Nanobody variants against 5-hydroxyisourate hydrolase

The target was 5-hydroxyisourate hydrolase: MAGFLTTHVLDTARGCPAEGLKIDLYRIEGKERIHLRSLTTNDDGRTDEQILPEGEFATGTYELVFHAGGYLRATGQAGADPLFLDEVPLRFGMSEADSHYHVPLLLSPYGYSTYRGS

The starting binder was a nanobody, numbered here sequentially along its chain: QVQLVESGGGLVQAGGSLRLSCAASGFGDNYLMMAWYRQAPGKQRELVAAIYRDGSTVYADFVKGRFTISRGNAKNTVYLQMNSLSVEDTAVYYCATWVALSSDDIEIYWGQGTQVTVSS

Co-folded model of the target and the binder:
């Protein structure tokens, strides 16, 4: 079974899933940053499709860009301009060709946390 | 079963201090973040402070250095030290934890709340 990539975005300031948050996926090859997909979180804070599906999975270096600023503005959580958290980039490696990679984001206007889900 | 029990709320005069405690059980080492939220009458619930598994902390802007979140030595208790309280801090304070139940299943659990009332 090939690997795949998923996420889960949670709004820790409001204590709920983060609906309507835009995410971009890039593959990193040397100095190149190659855009692969754009997705938006659903009402459960997940995406309706896997961010990188089994049929498209390859090992390598990837970057997720979470567009926190757009979400925070849309939910009335925006502070001063520029926002403290506007784009949240996470760069990571996926070296296991058969593994599920889950990379959630716990987000507030004040900080964030991420980890590899087990 | 996950359980969260808050204590330490009460009536205090403006300028005073309170220390809230939250005893937590039923999730072992699976938690991602423990936090304090508050809800004043007619307002939406809002984050006050959070402490992540790695010990890092986050505070809402309205805290302005007055409150400190911390964990007990066993990491099954979380505290909120509240100093320089004002009437605007009057609310029910809730302890919460975000728990990873599986590789891609995260849930939030809430305590029952403890009332904090600040009189002028």

Every statement about binding is a prediction drawn from a modelled interface, with structures and outcomes alike computed rather than measured.

W98N left the nanobody a far weaker predicted binder than the starting design. Trp98, in the binder's CDR3, had rested against Leu10, Thr12 and Gly15 of the target, and with asparagine there the binder could not be placed reliably. A small polar amide probably could not cover the largely nonpolar patch that had lain under the indole ring. The starting design remained the parent, the best design so far and the basis for the next mutation.

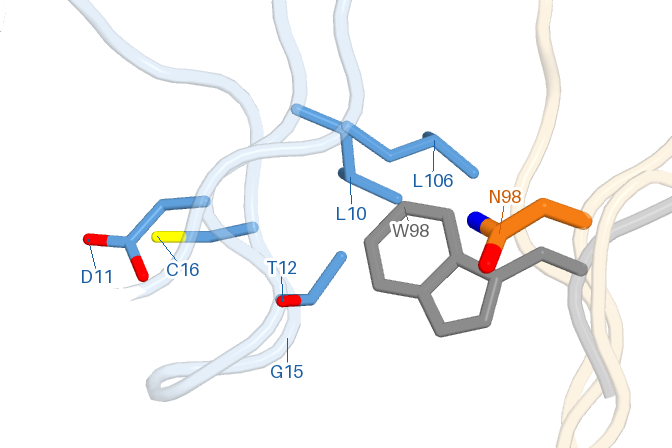
W98N beside target Leu10, Thr12 and Gly15, with the old side chain in gray, the new one in orange and target residues in blue. Only one of the repeated predictions is pictured each time, with dashes for its possible hydrogen bonds; the text counts only contacts that most of the models share.

It seemed that Y52F lowered predicted affinity for the target. In the parent, Tyr52 of CDR2 lay against target Leu106 and Ser113, whereas the variant had no well-defined binding arrangement. Phenylalanine lacks only the hydroxyl, so that group presumably contributed something, although it had formed no evident hydrogen bond to the target. Tyrosine was kept.

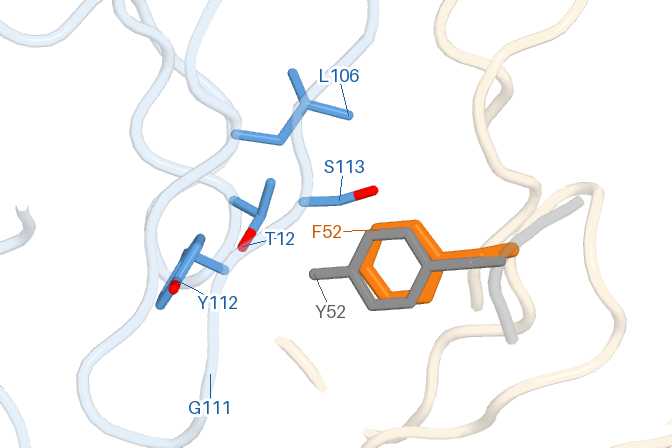
Y52F with target Leu106, Tyr112 and Ser113.

With M33E swapped in, the design was expected to bind much like the parent. Met33 of CDR1 had touched target Thr12. Glutamate kept that contact and also reached target Leu106, as did the binder's Trp98. The added packing may have offset the cost of bringing a charge near a leucine, but there was no net advantage, and the mutation was set aside.

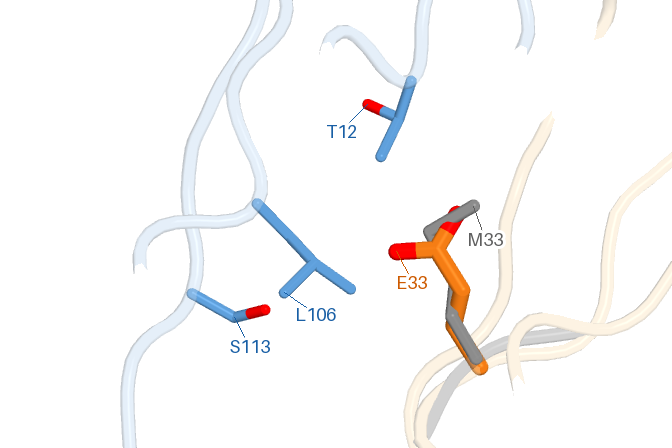
M33E with target Thr12, Leu106 and Ser113.

D104E made the nanobody a stronger binder in the prediction. Asp104 of CDR3 had lain against target His100 and His102 and formed a backbone hydrogen bond to target Arg46. Glutamate preserved all of this and added a hydrogen bond to His100, while the binder's Met33 gained contact with target Leu106. The extra methylene probably let the same acidic group reach the histidine ring. This design became the parent.

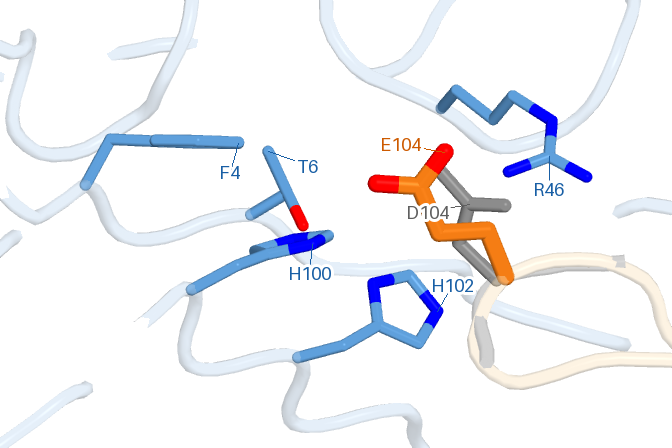
D104E with target Arg46, His100 and His102.

I108V appeared to raise computed affinity. Both isoleucine and valine at this CDR3 position only grazed target Gly15, so the direct contacts did not explain the gain. Elsewhere, the binder's framework residue Tyr37 came to rest on target Ala13, which suggested that the smaller side chain allowed the binder to settle a little differently. The mutation was carried forward, making D104E/I108V the parent.

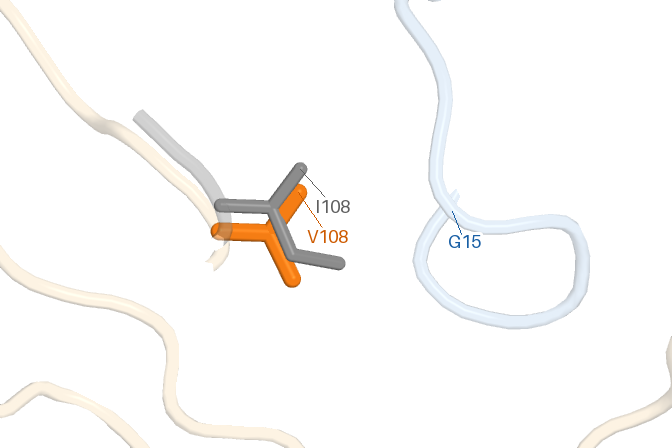
I108V beside target Gly15.

W98K left the binder far weaker in prediction than this parent. The packing of the binder's tryptophan on target Leu10, Thr12 and Gly15 gave way to a complex too uncertain to interpret. Lysine has a long hydrocarbon stem, but it is flexible and ends in a charge, and it was probably a poor substitute for a broad, rigid ring. The parent was unchanged.

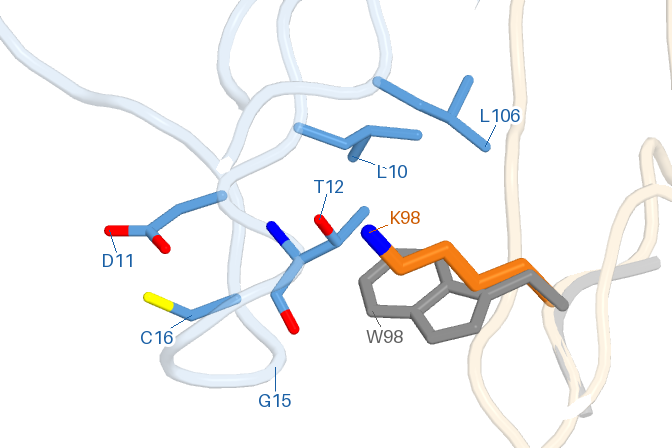
W98K laid onto the parent's pose, with target Leu10, Thr12 and Gly15.

It seemed that L47D left predicted affinity far lower. Framework residue Leu47 had packed against target Ala13 and Tyr110, and its main chain had been hydrogen bonded to that of Ala13. Aspartate still touched Ala13 but lost both the hydrogen bond and the tyrosine contact. A carboxylate is costly to strip of water, and a methyl group and an aromatic ring presumably offered little in return. Leucine stayed.

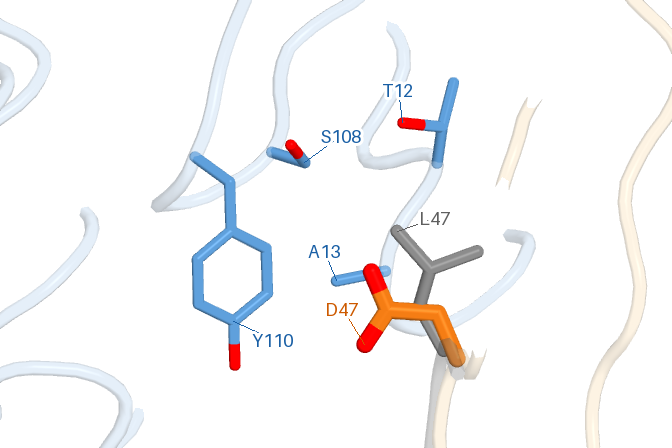
L47D with target Thr12, Ala13, Ser108 and Tyr110.

With Y52E swapped in, the nanobody ended up a far weaker modelled binder, and the mutation was dropped. In this parent Tyr52 lay against target Ser113. Glutamate formed a hydrogen bond to that serine instead, and the binder's Tyr37 lost its contact with target Ala13. Taken with Y52F, the result suggested that the site preferred a ring and a neutral polar tip together, and that a new hydrogen bond need not repay the cost of introducing a charge.

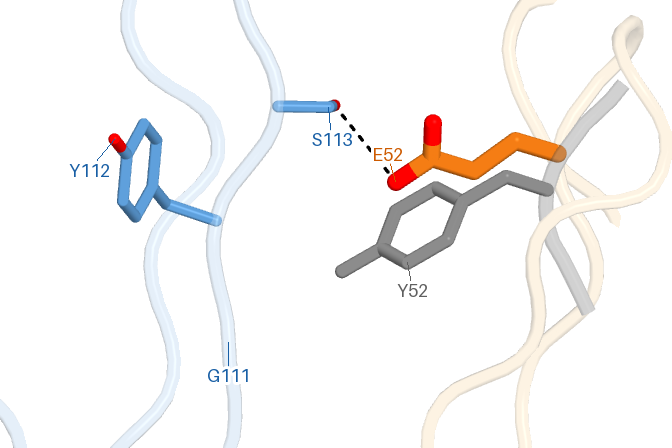
Y52E with target Gly111, Tyr112 and Ser113.

V108L weakened predicted binding. Leucine pressed against target Gly15, which valine had only brushed, but the contact between binder Tyr37 and target Ala13 disappeared. That contact had also been absent with isoleucine, so the larger side chains may have held the binder slightly away from this part of the target. Valine was retained despite its sparser local contact.

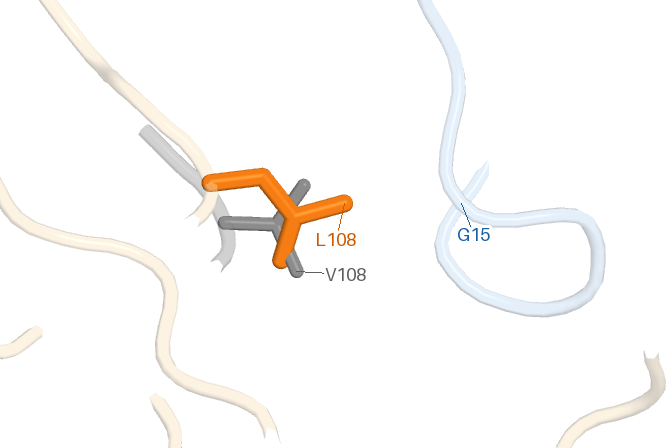
V108L beside target Gly15.

L47N appeared to lower computed affinity and was not kept. Asparagine preserved the packing and the main-chain hydrogen bond with target Ala13 but lost target Tyr110, while the binder's Tyr37 exchanged its contact with target Ala13 for one with Gly15. The penalty was milder than with aspartate, consistent with a nonpolar site that tolerated a neutral amide better than a charge.

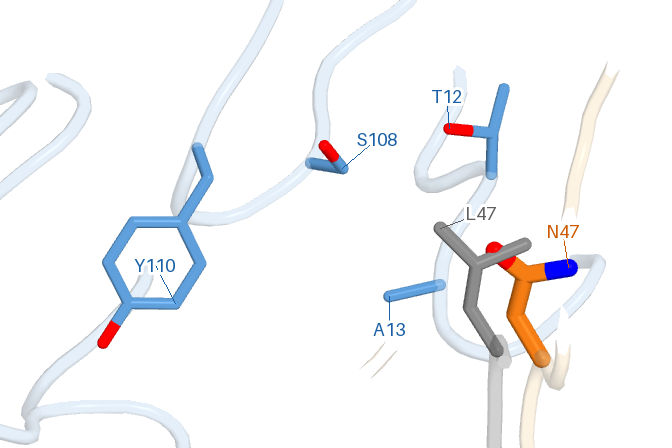
L47N with target Thr12, Ala13, Ser108 and Tyr110.

Swapping in I106L gave a binder predicted to be far weaker than the parent. Ile106 of CDR3 had fitted against target Leu10 and Pro104, and with leucine no dependable placement of the binder emerged. The two side chains match in size and are similarly hydrophobic, so shape was the likely cause. Isoleucine branches next to the backbone, which may have served both the local fit and the conformation of the loop. It stayed in place.

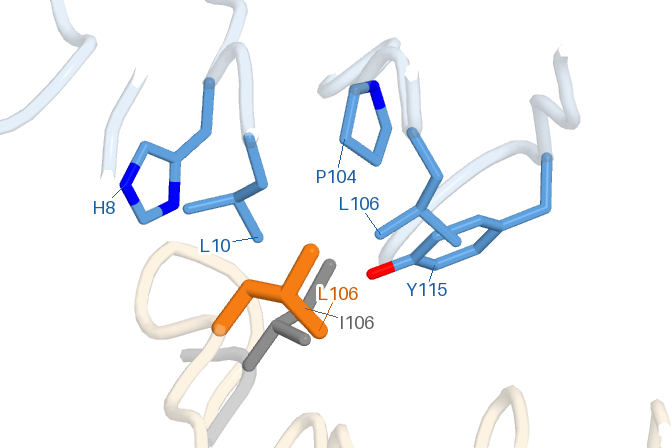
I106L in the binder, with target Leu10, Pro104 and Tyr115.

L101I left the nanobody a stronger predicted binder. Neither residue at this CDR3 position made lasting contact with the target, and the one change noted elsewhere was that binder Ser103 no longer touched target Ser118. The contacts therefore did not account for the gain, though an effect on the shape of the loop was possible. L101I/D104E/I108V became the parent.

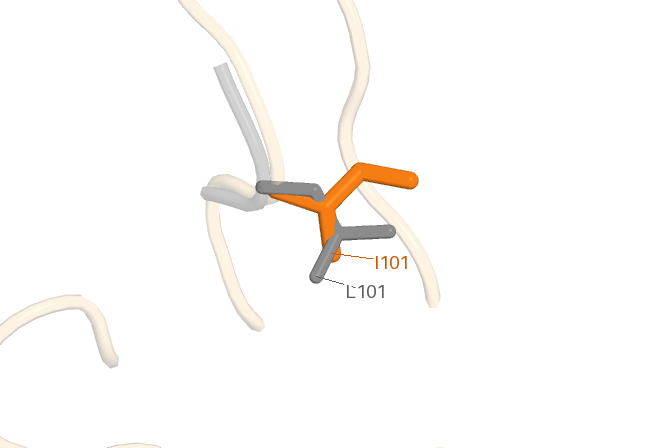
L101I, with no target residue near enough to be drawn.

It seemed that W98R reduced expected affinity greatly. Where the binder's tryptophan had covered target Leu10, Thr12 and Gly15, arginine yielded no trustworthy model of the complex. Arginine is large and has a flat end group, but it is also charged. Together with asparagine and lysine, it pointed to a need for a broad nonpolar face, and Trp98 was kept.

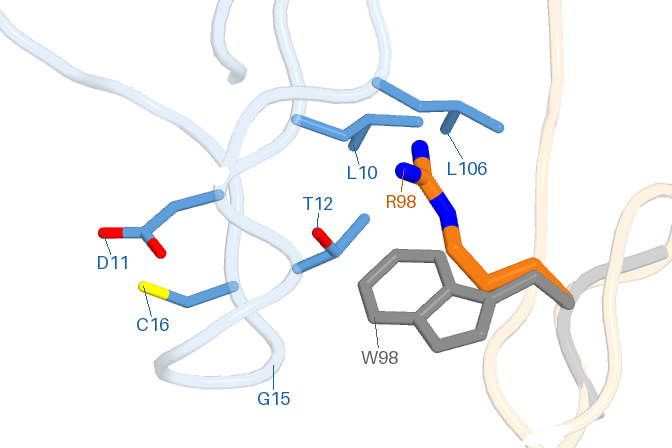
W98R laid onto the parent's pose, with target Leu10, Thr12 and Gly15.

With R53K swapped in, the design was predicted to bind about as well as the parent. Neither arginine nor lysine at this CDR2 position engaged the target consistently. An exchange that conserved the positive charge outside the contact surface presumably had little to disturb, and the parent stood.

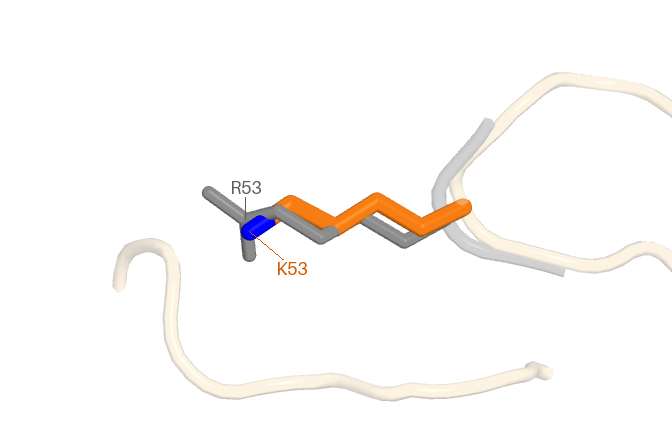
R53K, with no target residue close enough to appear.

M33E, now made in the L101I/D104E/I108V parent, left the binder far weaker in prediction and was rejected. Glutamate touched target Thr12 and Leu106, just as methionine did, while binder Trp98 gained contact with target Leu106 and binder Ser103 with target Ser118. These contacts did not explain the loss. One possibility was that methionine already reached Leu106 in this parent, so glutamate brought its charge with no new contact of its own. A mutation that was neutral in one background had become costly in another.

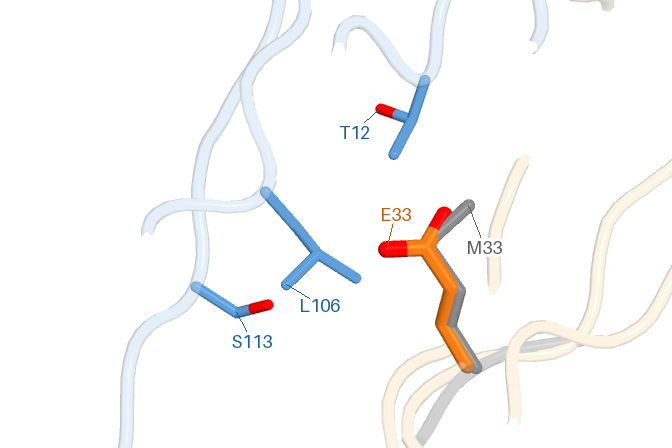
M33E with target Thr12, Leu106 and Ser113.

E104H appeared to leave modelled affinity lower. Histidine reproduced the contacts of the binder's glutamate, including the backbone hydrogen bond to target Arg46, the hydrogen bond to target His100 and the packing on target His100 and His102. The contacts alone thus gave no reason for the decline. A negative charge may have suited this neighbourhood of arginine and histidines better than another imidazole, and glutamate was retained.

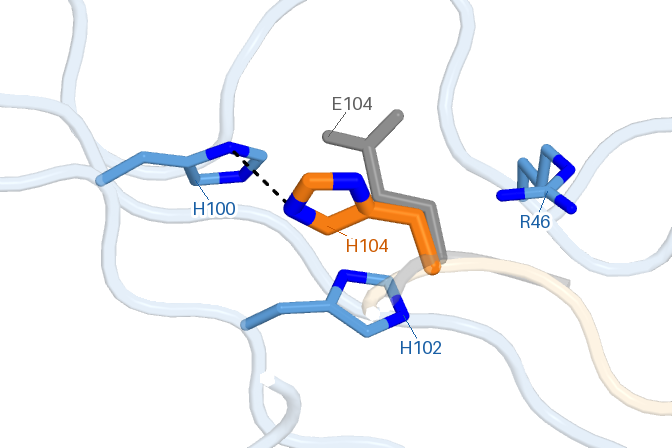
E104H with target Arg46, His100 and His102.

With I106W swapped in, the nanobody ended up a far weaker predicted binder. In this parent Ile106 lay against target Leu10, Pro104 and Tyr115. Tryptophan kept Leu10 and both packed against and hydrogen bonded to target His8, but it gave up Pro104 and Tyr115. Binder Val58 and Ser103 also picked up contacts with target Gly111 and Ser118, respectively. The bulky ring probably could not occupy the space that isoleucine had filled, and the mutation was discarded.

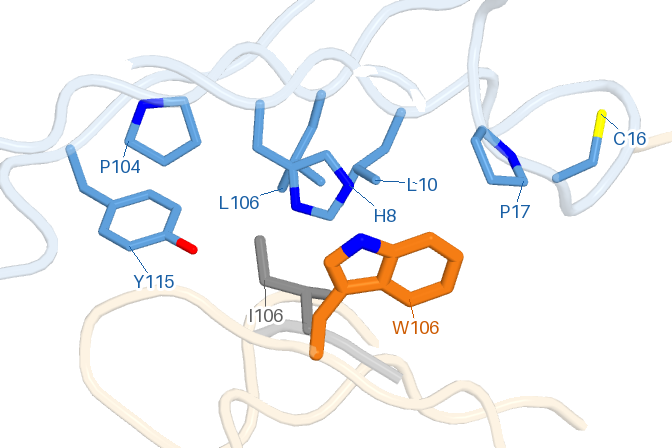
I106W in the binder, with target His8, Leu10, Pro104 and Tyr115.

L47M left the nanobody an about equally good binder in the prediction. In this parent Leu47 touched target Ala13 and Tyr110 without the earlier main-chain hydrogen bond. Methionine restored that bond to Ala13 and packed against target Thr12, Ala13 and Ser108, though not Tyr110. Hydrophobic character therefore seemed to matter more here than any single contact. As it brought no gain, methionine was not adopted.

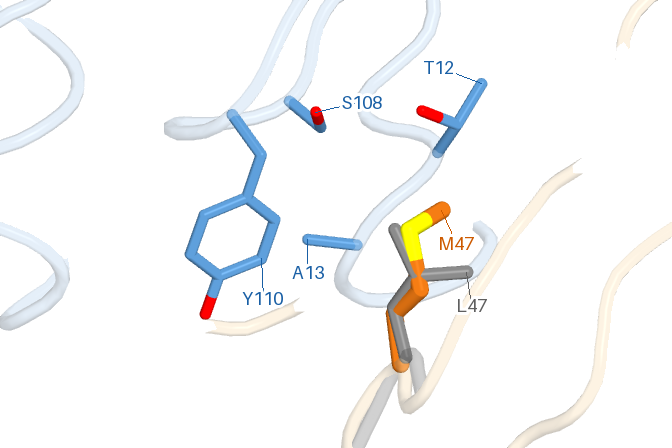
L47M with target Thr12, Ala13, Ser108 and Tyr110.

The best design overall was L101I/D104E/I108V, which had a confidently modelled interface and was predicted to bind far better than the starting design: QVQLVESGGGLVQAGGSLRLSCAASGFGDNYLMMAWYRQAPGKQRELVAAIYRDGSTVYADFVKGRFTISRGNAKNTVYLQMNSLSVEDTAVYYCATWVAISSEDIEVYWGQGTQVTVSS

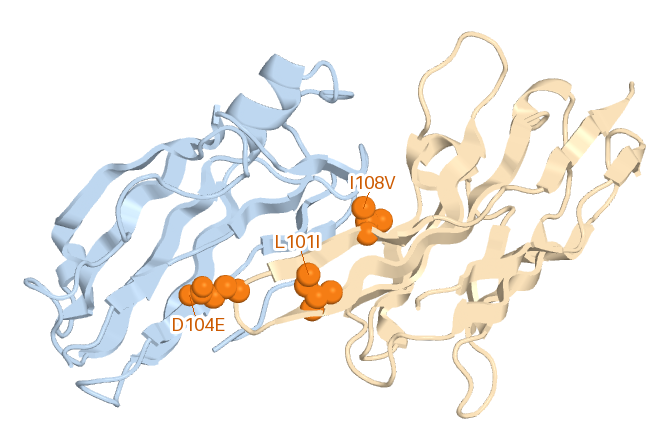
The whole final complex, with the target in pale blue, the binder in pale orange and the side chains of L101I/D104E/I108V as orange spheres.

The predictions favored a binder that covered the target's surface around Leu10 with closely fitting nonpolar side chains from CDR3. Binder position 98 called for tryptophan over target Leu10, Thr12 and Gly15, and position 106 for isoleucine against target Leu10, Pro104 and Tyr115. Acidic residues suited the neighbouring polar patch, with binder Glu104 reaching target His100 and binder Asp105, which was never varied, forming a salt bridge to target Arg46. Elsewhere in the binder, the preferred residues were leucine or methionine at 47, tyrosine at 52 and methionine at 33. Valine at 108 and isoleucine at 101 were also favored, despite making little or no contact with the target.

The same predictions argued against polar or charged replacements at binder positions 47 and 98, a change of branching or added bulk at 106, phenylalanine or glutamate at 52, histidine at 104 and the larger aliphatic residues at 108. Glutamate at 33 was at best neutral. Added contacts or hydrogen bonds did not by themselves raise predicted affinity, which appeared to depend more on matching the shape and polarity of each side chain to its site.